The binder, a nanobody, covers a mixed surface on a thiol-disulfide isomerase-like thioredoxin from Paenibacillus: a hydrophobic patch where a helix runs into a loop, a strand bearing charged and aromatic side chains, and part of the C-terminal helix. All structures and binding outcomes here are computed, and none is measured.

Target: MSVVELTSIEEIDSFIEINPLSMLYVSQEDCNVCHAIYPKLKTMLKLYPKLALARVNASQVEEITGRFLIFSVPTILIFLDGREYLREGRFVQFEQLKKQLQLLSDEV

Starting binder: DVQLVESGGGLVQPGGSLRLSCAASGRTFSESIMGWFRQAPGKEREFVVAINWEGETLDAVSLEGRFTISRDNAKNTVYLQINSLRPEDTAVYYCASIGYTYDWSGRLARFETYWGQGTLVTVSS

This is the structural model for those sequences.
């Protein structure tokens, strides 16, 4: 699975619009928790082939914080049909996230 | 349903200060992200400042810290303190509430944004 990195608000908005089910992983380079969580997330998402994954560096795309009301990193945002359905912060409960992703995948 | 009523707008002189209020009614104020946005004539609505349920704040970088948000959960009210007012701050200021909405089954939660009607701030040159 190739990883998509988005570098502008325009790319982010297009990604959400084009993909029926999508996840944004919002991080920054000096975030150790972000680096620890991302590999686990990538591995888990192989179970959900309908979900499109992209990452965003909040230091590179500073407007993302106001655009999506992101108070801290990491933040996981999940969209269904262009609308935000849920978000997770640094305390990701992976089993609960998998349950919700299965429910969302069934809607697509 | 969430209803948001802004107040405190008016005419002020450059360099002055103003405090806007937003009274929220309806569901779950204390679990919502509350924010302030503004729209100047002929421009798109832009983000100003927000506060989450834990009290963390997020400010638009371009506004240089002149805008401060606070919340009073006992009164279901958020405030916007605007300092060092400039003519370019003239706009309609909107309160926003963003929170989870569940369907009848409780299966899926969505973030939804509710807007107030706005309050006009005019800064005379």

Numbering is sequential along each chain, not by an antibody scheme. At the start, binder Ile33, Phe47, Ala50, Asn52, Leu58 and Ile98 cover the patch around target Leu69 and Phe71. The binder's CDR3 also lies against the target strand from Arg83 to Arg87 and reaches target Leu103 and Leu104.

## Round 1: N52S and R107K

With N52S and R107K, the binder is predicted to bind less tightly. Before the edits, binder Asn52 in CDR2 rests on target Phe71, and binder Arg107 in CDR3 on target Leu103. Both replacements are smaller, but the variant cannot be placed reliably on the target, so its contacts are unknown. The starting design remains the running best.

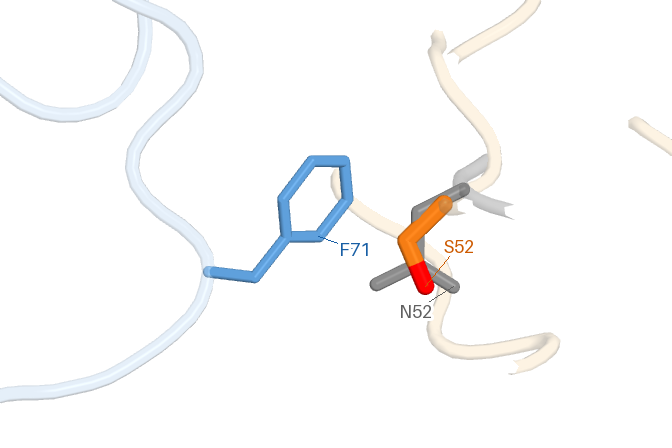
N52S beside target Phe71, with the old side chain gray, the new one orange and target residues blue. In every panel, a dashed line is a polar contact in that particular model; a bond that most other predictions lack is treated as absent in the text.

## Round 2: G106R and A109P

In the G106R and A109P variant, modelled engagement intensifies. Binder Gly106 in CDR3 has no lasting contact, whereas Arg106 lies against target Leu80 and Tyr85 and forms salt bridges with target Asp81 and Glu107. Binder Asp103 also gains a hydrogen bond to that tyrosine. Binder Pro109, like the alanine, only grazes it, though proline may stiffen the loop. The arginine is the likelier contributor, but neither edit is isolated. Both are carried forward.

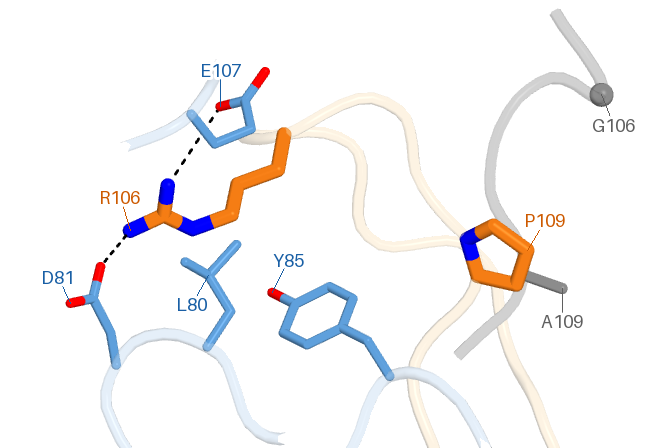
G106R and A109P near target Leu80, Asp81, Tyr85 and Glu107, with the old binder laid onto the new pose.

## Round 3: R110Q and F111Y

For R110Q with F111Y, the computed verdict is detrimental. Binder Gln110 removes a positive charge near target Arg83 and hydrogen-bonds to target Tyr85, but gives up the packing on Arg83. Binder Tyr111 keeps the phenylalanine's backbone hydrogen bond to target Glu84 and its packing on Glu84 and Arg87. The lost packing may outweigh the relief from repulsion. Neither edit is kept.

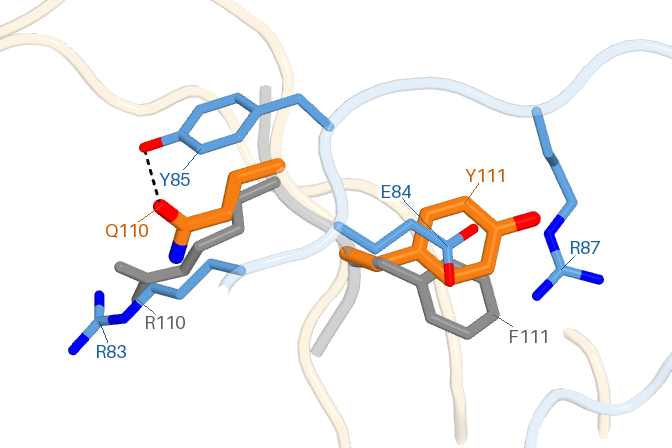
R110Q and F111Y beside target Arg83, Glu84, Tyr85 and Arg87.

## Round 4: N52K and F111H

Introducing N52K and F111H is expected to lower binding. Binder Lys52 still touches target Phe71, and binder His111 keeps the backbone bond while adding contact with target Leu86. Binder Tyr100 loses a hydrogen bond to the backbone of target Arg87. A charge beside the hydrophobic patch could be costly, but the paired edits leave the cause open. Both are dropped.

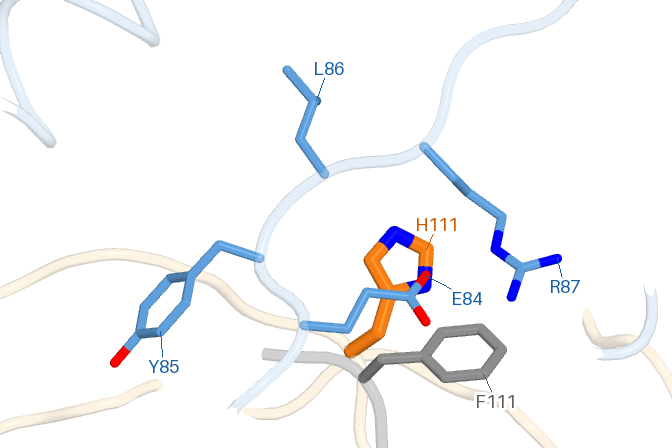
F111H beside target Glu84, Tyr85, Leu86 and Arg87.

## Round 5: M34L

For M34L, the predicted call is no difference. Neither methionine nor leucine at this binder CDR1 position holds contact with the target, which fits a neutral hydrophobic swap. The running best stands.

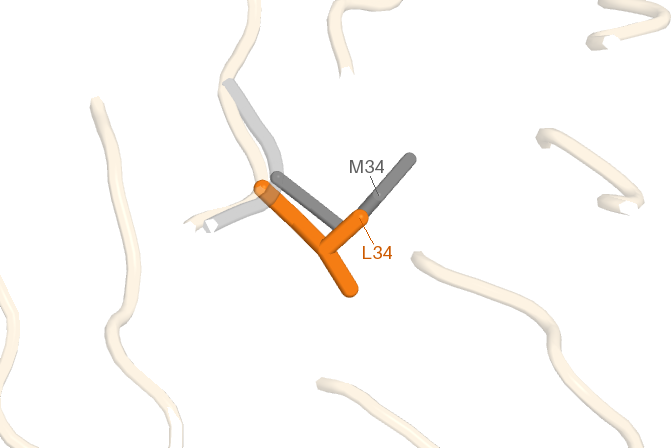
M34L, with no target residue close enough to draw.

## Round 6: I33W and R106H

In the I33W and R106H variant, the modelled bond with the target is far weaker than in the running best. The binder sits differently, and its Trp33 lacks the isoleucine's contact with target Phe71. Binder His106 touches target Leu80 and hydrogen-bonds to Tyr85, but the salt bridges are gone. A ring too bulky for the patch, a short and mostly neutral histidine, or both could be responsible. Neither edit is kept.

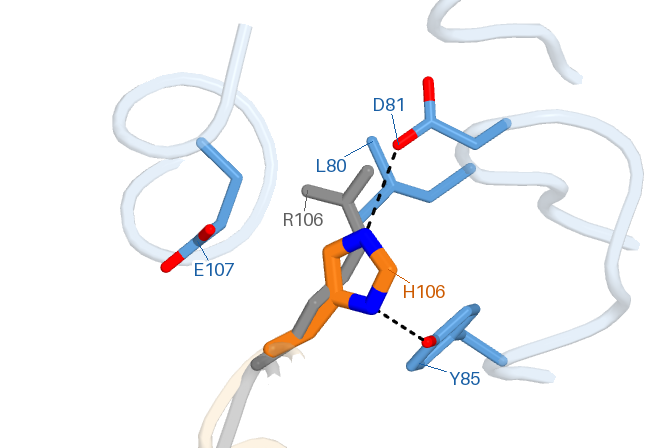
R106H near target Leu80, Asp81, Tyr85 and Glu107.

## Round 7: F111Y

With F111Y alone, the binder is predicted to bind about as tightly. Binder Tyr111 keeps the backbone bond and extends its packing to target Tyr85 and Leu86, while binder Tyr100 loses its hydrogen bond. This points to R110Q, alone or in combination, as the liability in round 3. The running best is unchanged.

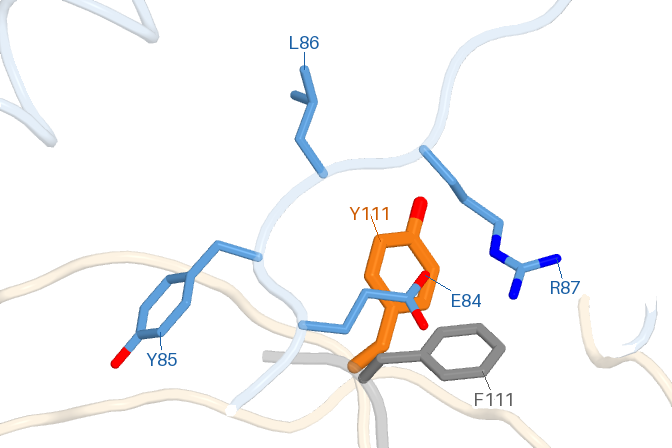
F111Y against target Glu84, Tyr85, Leu86 and Arg87.

## Round 8: L58I and F111H

With L58I and F111H, computed engagement persists essentially unchanged. Binder Ile58 in CDR2 covers target Thr65, Leu69 and Phe71, as its isomer leucine does. Binder His111 adds a hydrogen bond to target Glu84, while binder Tyr100 loses its bond and binder Arg106 its packing on target Tyr85. Histidine seems tolerable here, casting suspicion on N52K in round 4. Neither edit is adopted.

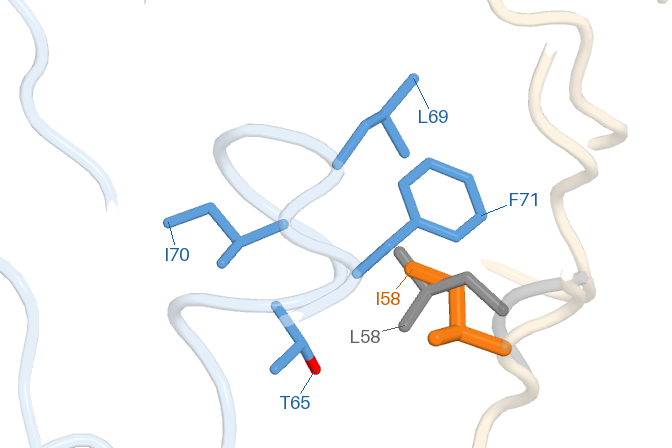
L58I beside target Thr65, Leu69, Ile70 and Phe71.

## Round 9: R110L

The modelled verdict on R110L is inconsequential. Binder Leu110 preserves packing on target Arg83 and Tyr85 without the like charge, and binder Glu112 gains a salt bridge to Arg83. Binder Arg106 trades packing on that tyrosine for a hydrogen bond. Charge at binder position 110 thus seems to matter little, and the arginine stays.

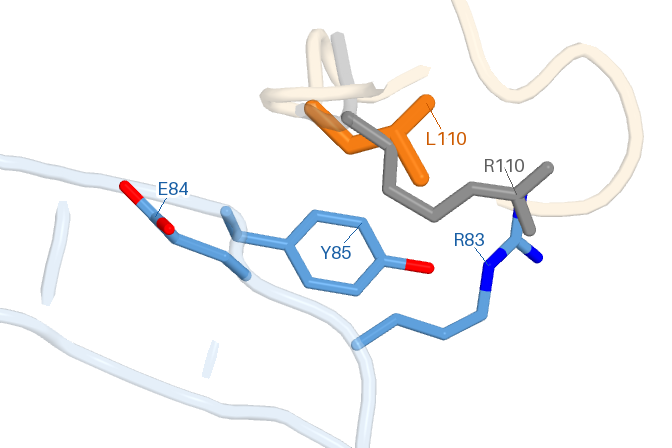
R110L beside target Arg83, Glu84 and Tyr85.

## Round 10: R106F and R110Y

Introducing R106F and R110Y is predicted to reduce binding. Binder Phe106 packs on target Leu80, Tyr85 and Glu107 but cannot form salt bridges. Binder Tyr110 retains contact with target Arg83 and Tyr85, and binder Tyr100 again loses its bond. The missing positive charge beside the target's acidic pair is a plausible cause, though it is not isolated. Both edits are dropped.

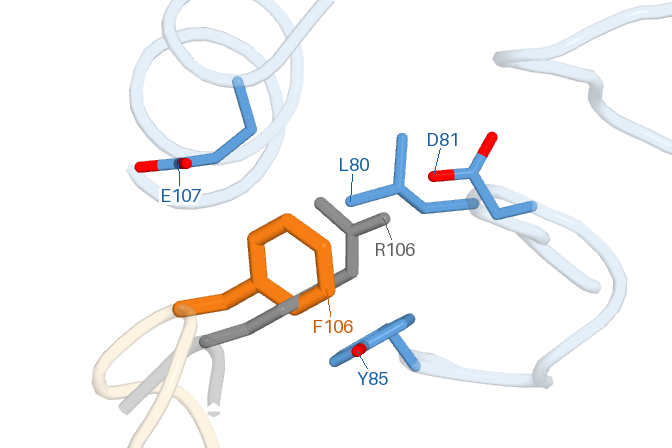
R106F near target Leu80, Asp81, Tyr85 and Glu107.

## Round 11: I51T

For I51T, the computed call is no real difference. Binder position 51 in CDR2 only brushes target Phe71 with either side chain, so the added polarity probably has little to disturb. The edit is not adopted.

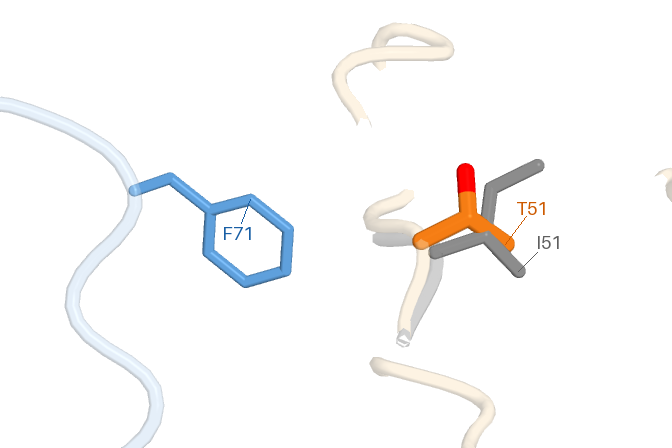
I51T near target Phe71.

## Round 12: I98L

In the I98L variant, the predicted bond is stronger than in the running best. Binder Leu98 in CDR3 packs on target Leu69, as the isoleucine does. Elsewhere, binder Arg106 gains a hydrogen bond to target Tyr85, binder Phe111 gains packing on target Tyr85 and Leu86, and binder Tyr100 loses its bond. Moving the side chain's branch point may let CDR3 settle better against the strand. I98L is carried forward.

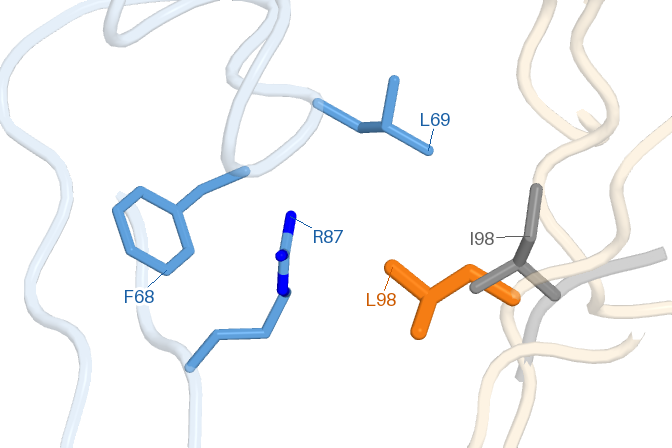
I98L beside target Phe68, Leu69 and Arg87.

## Round 13: R106K

With R106K, the binder is expected to bind about as tightly. Binder Lys106 keeps the salt bridge to target Asp81 and the packing on Leu80 and Glu107, but loses the Glu107 salt bridge and the hydrogen bond to target Tyr85. A long, positive side chain reaching Asp81 appears sufficient. The running best keeps arginine.

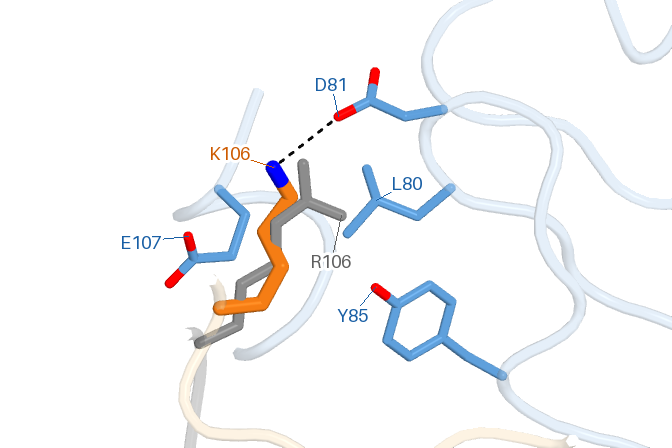
R106K near target Leu80, Asp81, Tyr85 and Glu107.

## Round 14: F111P

In the F111P variant, modelled engagement wanes. Binder Pro111 still touches target Glu84 and Tyr85, but loses Leu86, Arg87 and the backbone bond to Glu84. Proline has neither a backbone NH to donate nor an aromatic ring to lay over the strand, which likely explains the decline. The edit is dropped.

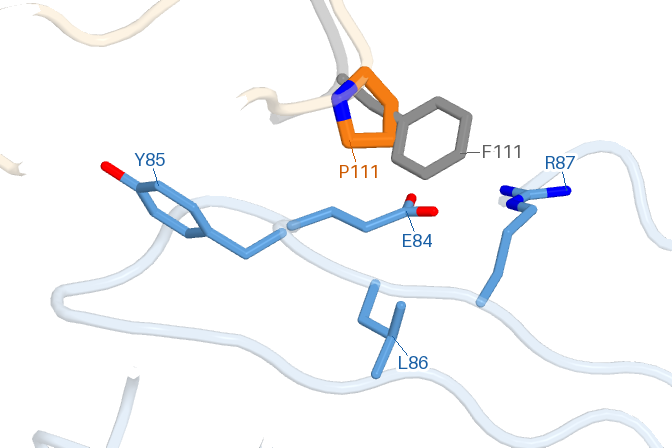
F111P beside target Glu84, Tyr85, Leu86 and Arg87.

## Round 15: F111W

The computed verdict on F111W is beneficial. Binder Trp111 keeps the backbone bond and packs on target Glu84, Leu86 and Arg87, though no longer on Tyr85 in this model. It gains no new partner, so the advantage may come from the broader indole covering the same surface more fully. F111W is carried forward.

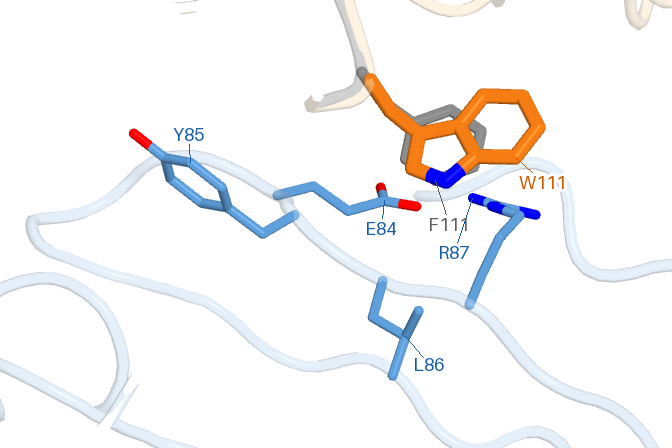
F111W against target Glu84, Tyr85, Leu86 and Arg87.

## Round 16: S32A and Y100L

Introducing S32A and Y100L is predicted to raise binding. Neither binder position, 32 in CDR1 or 100 in CDR3, holds contact with the target before or after these edits, so contacts do not explain the gain. Both are carried forward.

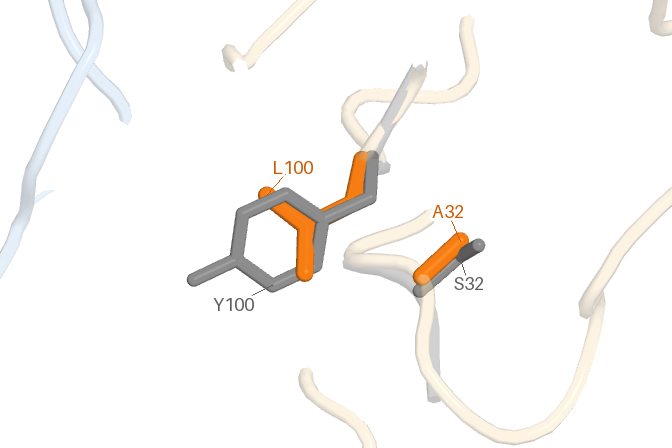
S32A and Y100L, with no target residue close enough to draw.

## What this target wants

The overall best carries S32A, I98L, Y100L, G106R, A109P and F111W. Its predicted binding is far better than the starting design's, and its interface is modelled with confidence.

Final binder: DVQLVESGGGLVQPGGSLRLSCAASGRTFSEAIMGWFRQAPGKEREFVVAINWEGETLDAVSLEGRFTISRDNAKNTVYLQINSLRPEDTAVYYCASLGLTYDWSRRLPRWETYWGQGTLVTVSS

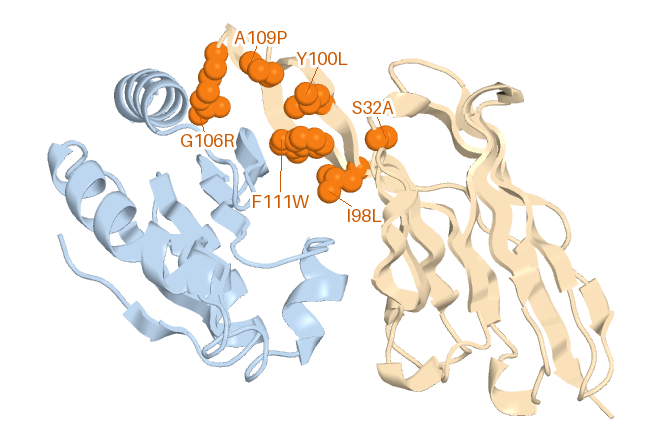
The whole final complex, with the target pale blue, the binder pale orange and side chains that differ from the start as orange spheres.

Over target Leu69 and Phe71, the predictions favor hydrophobic cover from binder Ile33, Phe47, Leu58 and Leu98, with Asn52 alongside. At binder position 106, they favor arginine or lysine reaching target Asp81. At 111, they favor an aromatic residue, ideally tryptophan, whose backbone bonds to target Glu84. Binder position 110 accepts arginine or leucine, both packing on target Arg83 and Tyr85, while binder Asp103 and Leu108 complete the cover of that tyrosine.

The predictions disfavor proline at binder position 111. On the less certain evidence of paired edits, they also argue against glutamine at 110, tryptophan at 33, replacing Asn52 and removing the positive charge at 106.